Side-chain substitutions in a minibinder against ClpS

The target is the ATP-dependent Clp protease adapter protein ClpS from Cyanophyceae: MPVETIQQSSTSTIRKPAPRYRVLLHNDDFNSMEYVVETLVKTVSSLTVPQAVSIMMEAHTNGTGLVIICAQEHAEFYSDTLKAHGLTSSIEPDE

The starting design is a helical minibinder of 79 residues: SSYMSDEEIMEEFRRFLRKIKPLVSLLDVVDILIDKYEKAGIESKNYRELKKIDENTSDEEIIDIAAKAYVELKRAREQ

Modelled complex:
Amino acid sequence: MPVETIQQSSTSTIRKPAPRYRVLLHNDDFNSMEYVVETLVKTVSSLTVPQAVSIMMEAHTNGTGLVIICAQEHAEFYSDTLKAHGLTSSIEPDE
Amino acid sequence: SSYMSDEEIMEEFRRFLRKIKPLVSLLDVVDILIDKYEKAGIESKNYRELKKIDENTSDEEIIDIAAKAYVELKRAREQ
Repeated sequence: MPVETIQQSSTSTIRKPAPRYRVLLHNDDFNSMEYVVETLVKTVSSLTVPQAVSIMMEAHTNGTGLVIICAQEHAEFYSDTLKAHGLTSSIEPDE
Repeated sequence: SSYMSDEEIMEEFRRFLRKIKPLVSLLDVVDILIDKYEKAGIESKNYRELKKIDENTSDEEIIDIAAKAYVELKRAREQ
């Protein structure tokens, strides 16, 4: 006996979003490339030097580089620490 | 600060590459630059020159090609 296949609507759009934030580095004219790279790896210990170079170059070529995606409390700490070292930084929800 | 010429930008990047070289290889920088071209969808002579770099390319040749590529990427965003 054939079983009638009923096309279901897509699953509910209700999803609990993960509370993650992007830490951004913005281009600035005051800090050397070396200082930016050094400050990144000191502030965010999971970054490698090649990763920090890539982030710095993204900020310099596109205006903004993505440092890391993490929980809000950590993102606030990283951004505040980068700003305390004279860099320009902000956070935004990772949506 | 907004008045840096292309040559001044290239020279700043060359100095950076020479300083950071003990910590990151020049070939790693080439790979970073290639990735940025590809994500931006930019095809140019400088991109093609990056793609030709290999282990036989001298450090000074790599630095020259990379500096030209870096300036091009920076100017492309400013347009």

The site on ClpS is mostly helical. Target residues M33, V37, V49, P50, V53, M56 and M57 provide a nonpolar surface, accompanied by the acidic D29, E34, E38 and E58 and the polar S54, H60, T61 and N62. In the starting design, the binder's first helix lays F13 and F16 on this surface and pairs K19 with target E34. Its second helix brings I32, L33 and K36 against target M57, and its fourth reaches target H60 and T61 through Y70, L73, K74 and R77.

All structures and outcomes here are computed rather than measured, so each statement about binding is a prediction drawn from a modeled interface. Each variant is built on the best design so far, called the reference, and its substitutions are carried forward only if it ranks better.

1. The variant with S1V and I20L ranks far worse than the starting design. Binder position 1, in a loop, has no lasting contact as either residue. In the first helix, I20 only grazes target V37 and V53, whereas leucine settles against V53, and binder Y70 gains a hydrogen bond to target H60. These apparent gains do not explain the decline, and the effects of the two substitutions cannot be separated.

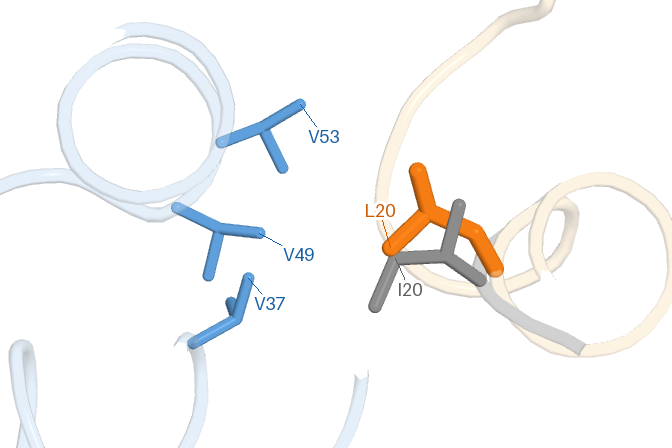
Binder substitution I20L, with the old side chain in gray, the new one in orange and target V37, V49 and V53 in blue. Throughout, dashed lines are the polar contacts of just the one model drawn; the text follows the consensus of the predictions, so the two can differ.

2. E12R, in the first helix, is predicted to be neutral. The glutamate rests against target M33, while the longer arginine instead forms hydrogen bonds to the backbone of target D29 and N31. The new polar contacts may compensate for the lost packing, leaving no net effect from the charge reversal.

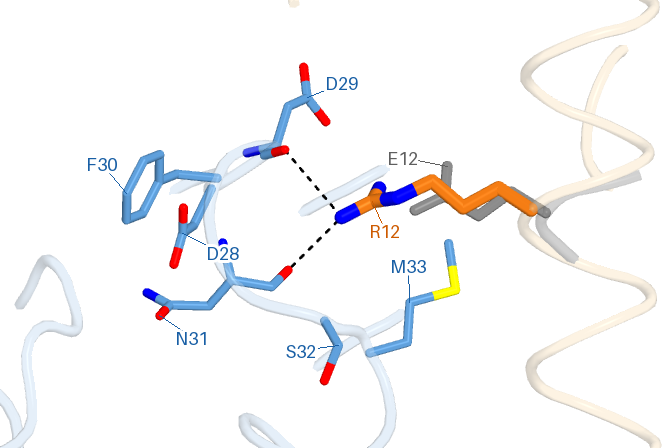
Binder substitution E12R beside the target segment from D28 to M33.

3. Combining F16R with R77Y is predicted to be strongly deleterious. In the reference, binder F16 lies against target M33, E34, V37, V53 and M56, while binder R77 touches target T61 and N62 and bonds to the T61 backbone. The variant cannot be placed reliably on the target, so its contacts are unknown. Burying a charge among nonpolar side chains is a plausible cause, although this pair does not isolate it.

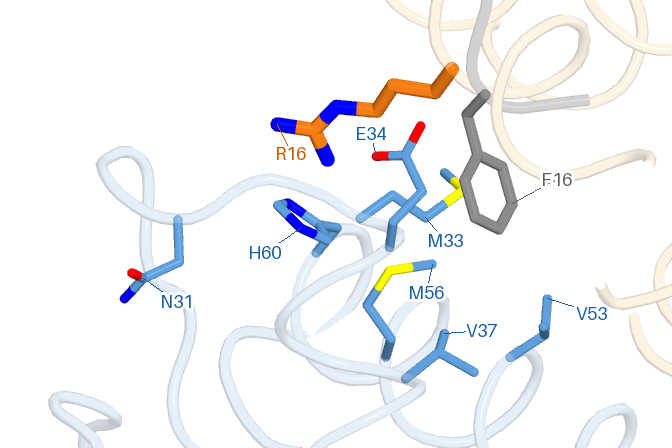
Binder substitution F16R, with target residues including M33, V37, V53 and M56.

4. With F16Y and K74A, the design is predicted to bind far worse. Tyrosine keeps the same target neighbors as F16. In the fourth helix, alanine touches target H60 but cannot make the lysine's hydrogen bond to its backbone. Binder K36 also loses its hydrogen bonds to target S54, though other contacts appear, including binder V29 on target M57. The cost could come from a poorly solvated tyrosine hydroxyl, the missing hydrogen bonds, or both.

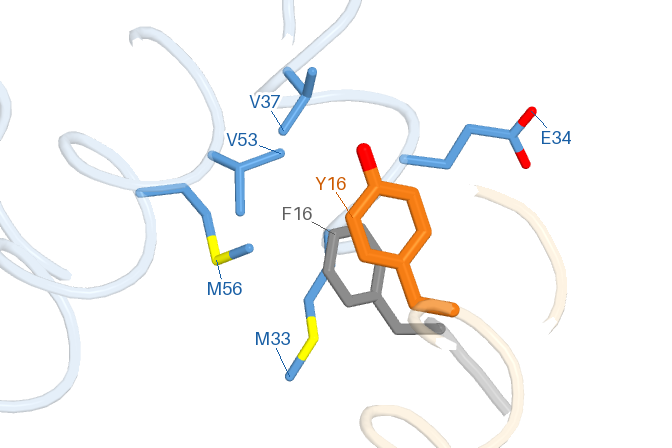
Binder substitution F16Y among target M33, E34, V37, V53 and M56.

5. M4Q is predicted to be beneficial, and this variant becomes the reference. Position 4 lies in a loop near the binder's amino terminus, where neither methionine nor glutamine holds a contact with the target. A polar amide generally suits a solvent-facing position, but the interface itself offers no explanation for the gain.

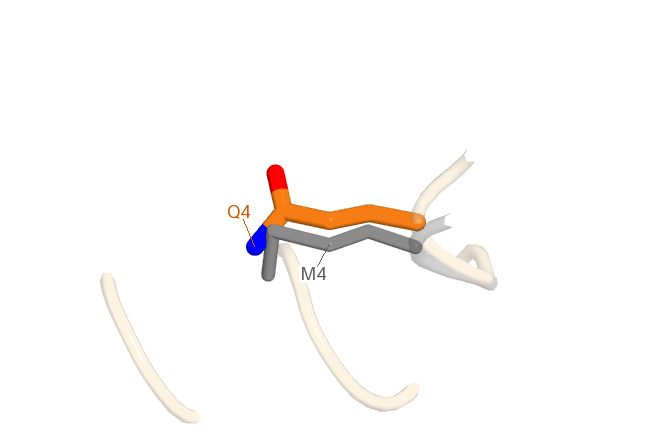
Binder substitution M4Q, with no target residue near enough to be drawn.

6. For L23F together with K74A, the predicted effect is negative. L23, in the first helix, sits against target V49, which the larger phenylalanine only brushes. Alanine at binder position 74 gives up the hydrogen bond to the target H60 backbone and touches T61, while binder K36 loses its packing against target E58. Both variants containing K74A rank worse, but each has another substitution that could be responsible.

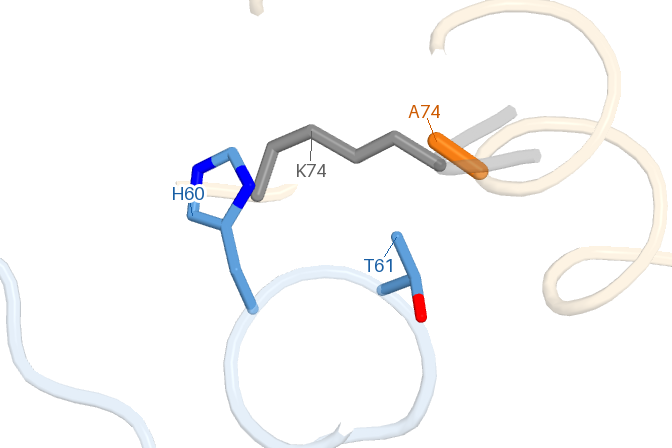
Binder substitution K74A next to target H60 and T61.

7. The pair F16Y and Y70M ranks worse than the reference. Of the broad patch covered by binder F16, tyrosine here retains only target M33. In the fourth helix, methionine exchanges the contacts of Y70 with target M33 and T61 for M57, and binder K36 no longer lies against target S54 and M57. Reduced aromatic coverage of the nonpolar surface may underlie the result, with neither substitution singled out.

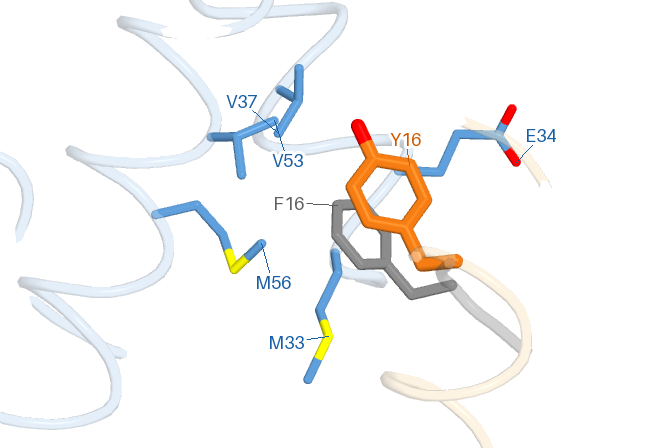
Binder substitution F16Y, shown with target M33, E34, V37, V53 and M56.

8. When L23F is paired with I32Y, the predicted effect is strongly negative. In the reference, binder L23 meets target V49, and I32 in the second helix fits against target P50, V53, S54 and M57. No dependable bound arrangement emerges for the variant. Both substitutions replace an aliphatic side chain with a larger ring, so crowding is a reasonable but unconfirmed explanation.

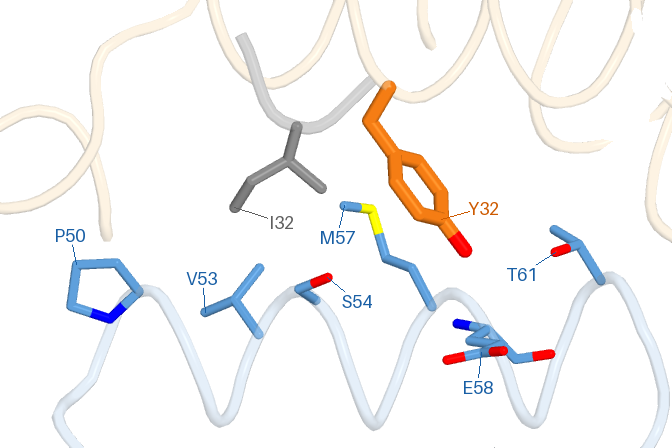
Binder substitution I32Y, with target P50, V53, S54, M57, E58 and T61.

9. The variant carrying V24T and Y70F is predicted to bind better and becomes the reference, retaining M4Q. In the loop after the first helix, threonine keeps the valine's contact with target V49 but loses P50. Binder F70 holds on to target M33 and T61 and adds M57 and H60. Elsewhere, binder S2 and E12 gain hydrogen bonds to target D29 and H60, respectively, and binder I20 closes on target V37, while binder K36 loses its packing against target E58. Removing the tyrosine hydroxyl may let the ring sit more fully on the methionines, though the credit belongs to the pair.

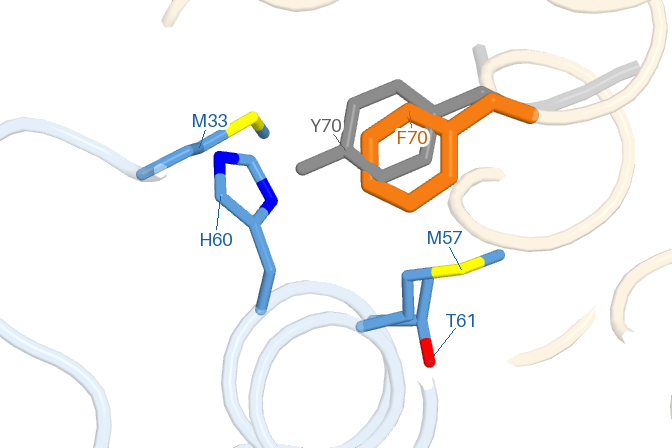
Binder substitution Y70F beside target M33, M57, H60 and T61.

10. E12V and I20V, both in the first helix, are together predicted to be deleterious. V12 still touches target M33 but cannot form the glutamate's hydrogen bond to H60. V20, one carbon smaller than isoleucine, leaves target V37 and hardly reaches V53. The hydrogen bonds from binder S2 to target D29 and from binder K74 to the target H60 side chain also disappear. Looser packing and fewer polar contacts could both contribute.

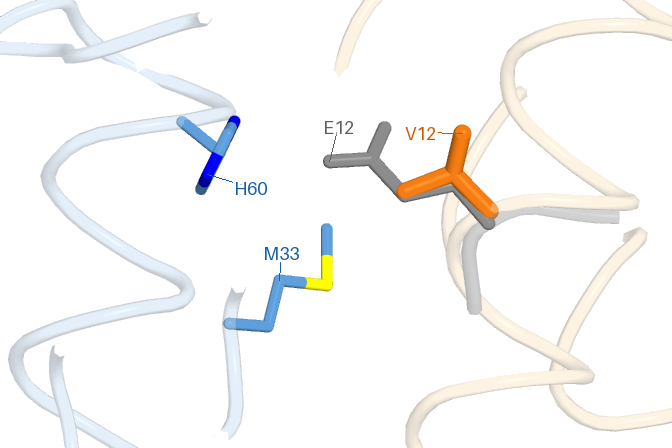
Binder substitution E12V near target M33 and H60.

11. K45E leaves the ranking essentially unchanged. This position in the binder's third helix makes no persistent contact with the target as lysine or glutamate, which is consistent with its tolerance of either charge.

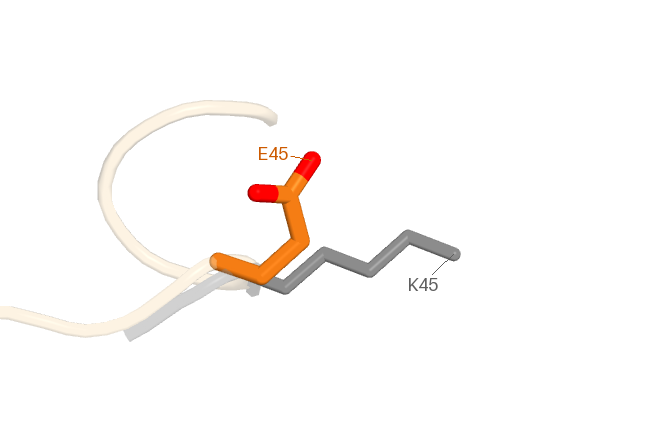
Binder substitution K45E, with no target residue within drawing distance.

12. On its own, V29Y ranks far worse. The valine, in the second helix, makes only glancing contact with target V53, whereas tyrosine presses against V53 and M57. At the same time, binder S2, E12 and I20 lose their respective contacts with target D29, H60 and V37. The ring probably acts as a wedge that shifts the binder, showing how a local gain in contact can accompany a poorer overall fit.

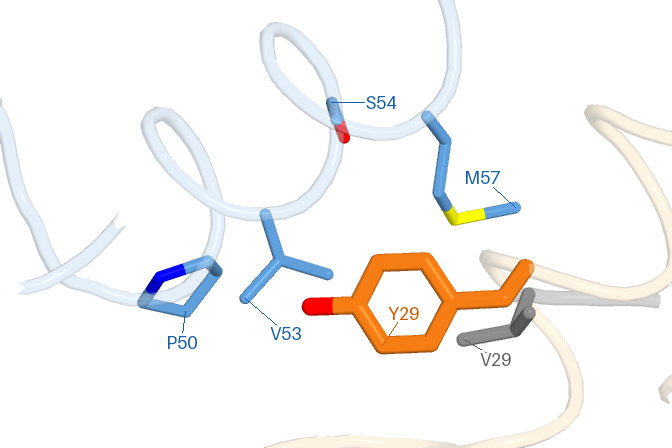
Binder substitution V29Y near target P50, V53, S54 and M57, with the old binder laid onto the new pose.

13. The predicted effect of I32V is neutral. The shorter side chain in the second helix keeps target P50, S54 and M57 but lets go of V53, against which binder V29 now rests. The neighboring valine appears to compensate, so a small aliphatic trim is tolerated here.

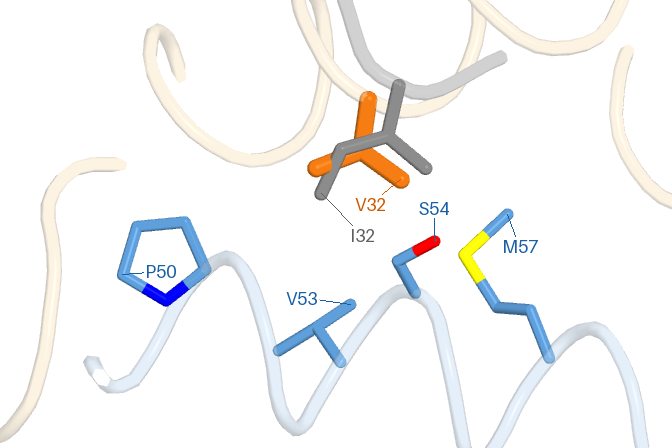
Binder substitution I32V facing target P50, V53, S54 and M57.

14. A variant with T24Y and K36N is predicted to bind far worse. The loop residue at binder position 24 moves from target V49 to P50. In the second helix, K36 lies along target S54 and M57, forms hydrogen bonds to S54 and makes a salt bridge with E58. The shorter, uncharged asparagine bonds to target T61 and N62 instead. Binder S2, E12 and I20 also part from target D29, H60 and V37 as other contacts form. This suggests a displaced binder, which either substitution could cause.

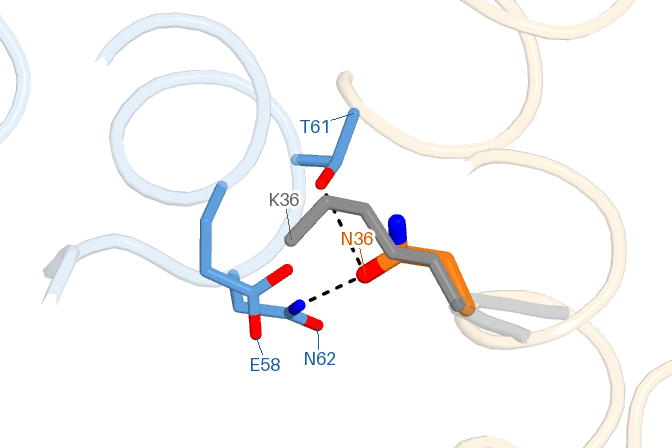
Binder substitution K36N with target E58, T61 and N62, the old binder being superimposed on the new pose.

15. R77G, in the fourth helix, ranks about level with the reference. Glycine loses the arginine's hydrogen bond to the target T61 backbone and scarcely touches T61 and N62. The hydrogen bonds of binder S2 and E12 to target D29 and H60 vanish too. These polar contacts seem to contribute little, perhaps because water replaces them readily, so their loss alone is unlikely to explain the earlier declines.

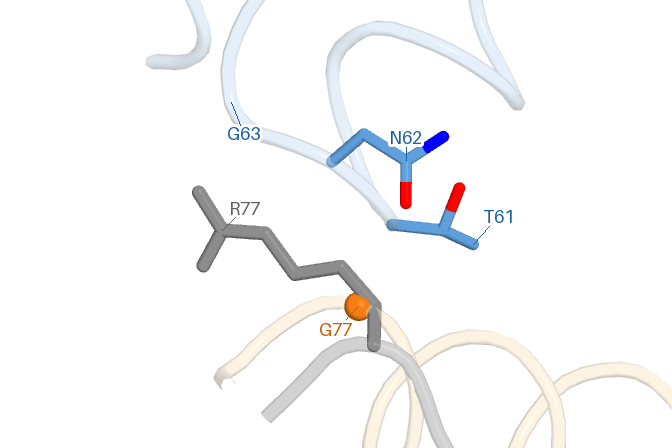
Binder substitution R77G alongside target T61, N62 and G63.

16. Taken alone, F16R is predicted to be strongly deleterious. The phenylalanine in the first helix spans target M33, E34, V37, V53 and M56, and with arginine there the model finds no trustworthy placement for the binder. This substitution is thus sufficient for the kind of disruption seen in variant 3. A charged guanidinium group is presumably too costly to desolvate on this largely nonpolar patch, even with target E34 nearby.

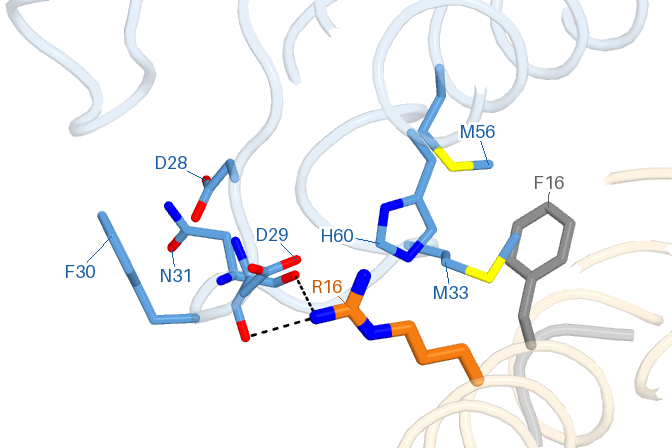
Binder substitution F16R, with target residues including D29, M33, M56 and H60.

17. S2D is predicted to bind about as well as the reference. In the binder's amino-terminal loop, serine forms hydrogen bonds to target D29 through both backbone and side chain. Aspartate keeps only a marginal contact, as might be expected between like charges, yet no clear penalty follows.

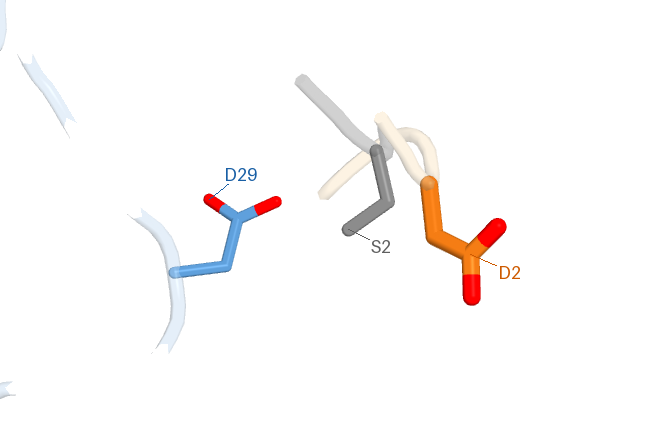
Binder substitution S2D beside target D29.

18. S2N, at the same loop position, is predicted to be neutral. Asparagine carries no charge, but it too replaces the serine's hydrogen bonds with only a faint contact to target D29. Together, the two substitutions suggest that this terminal interaction is dispensable.

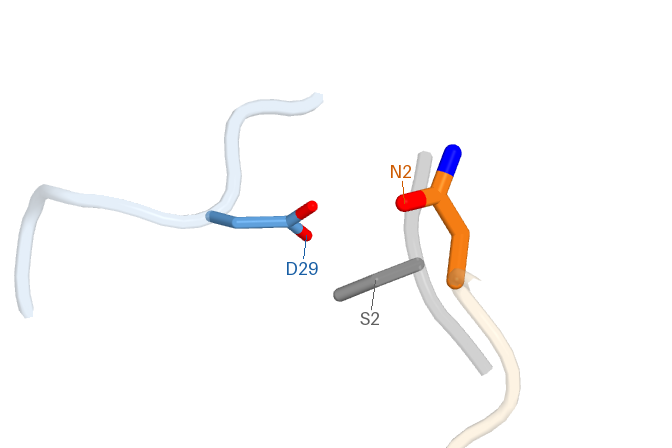
Binder substitution S2N beside target D29.

19. The combination of F16T and L23E, both in the first helix, ranks far worse. The small threonine retains target E34 but gives up M33, V37, V53 and M56, while glutamate loses the leucine's contact with target V49 and finds no stable partner. Binder I20 also leaves target V37. New contacts, including a salt bridge from binder K19 to target E38, apparently cannot offset the nonpolar packing lost by the pair.

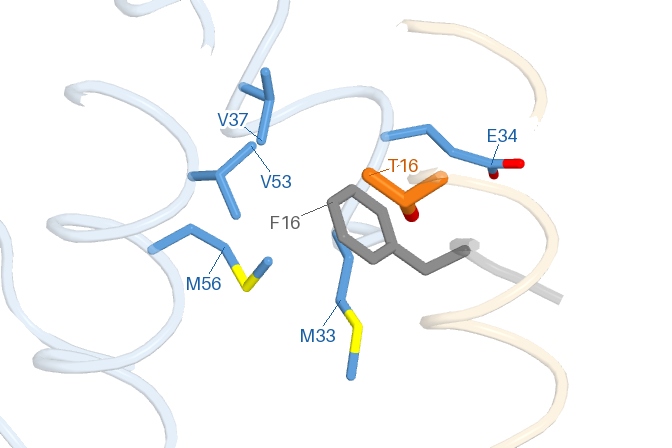
Binder substitution F16T, with target M33, E34, V37, V53 and M56.

The best design overall is variant 9, which carries M4Q, V24T and Y70F, ranks better than the start and has a confidently predicted interface: SSYQSDEEIMEEFRRFLRKIKPLTSLLDVVDILIDKYEKAGIESKNYRELKKIDENTSDEEIIDIAAKAFVELKRAREQ

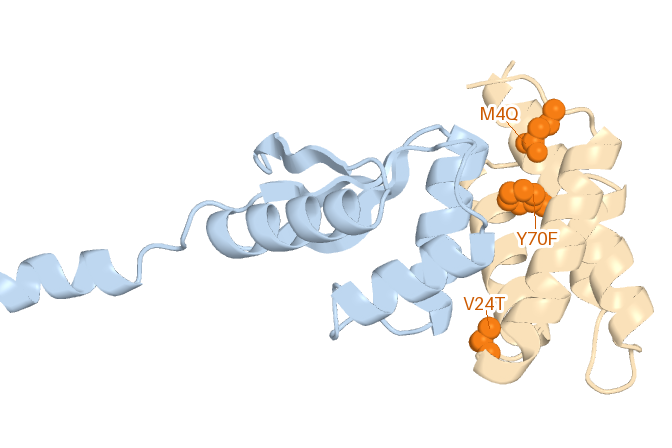
The whole final complex, with the target in pale blue, the binder in pale orange and the side chains that differ from the start as orange spheres.

The predictions favor a binder that covers the methionines and valines of this ClpS site with closely fitted nonpolar side chains. Binder F16 has the strongest support: every variant replacing it ranks worse or far worse, although only arginine is tested alone. Binder F13, I20, L23 and L33 extend the nonpolar face, and position 32 accepts isoleucine or valine. Phenylalanine at binder position 70 is favored in combination with threonine at 24, and glutamine at 4 helps for reasons the contacts do not reveal.

Among the binder's polar residues, the predictions favor keeping K36, which reaches target S54 and E58, and K74, which reaches target H60, though both judgments rest on paired substitutions. Binder positions 2, 12, 45 and 77 each tolerate at least one marked change in chemistry. The changes to avoid are a charge in place of F16 and a bulky ring at binder position 29, with less direct evidence against large aromatics at 23, 24 and 32. In these models, preserving the fit of the nonpolar face appears to matter more than adding peripheral hydrogen bonds.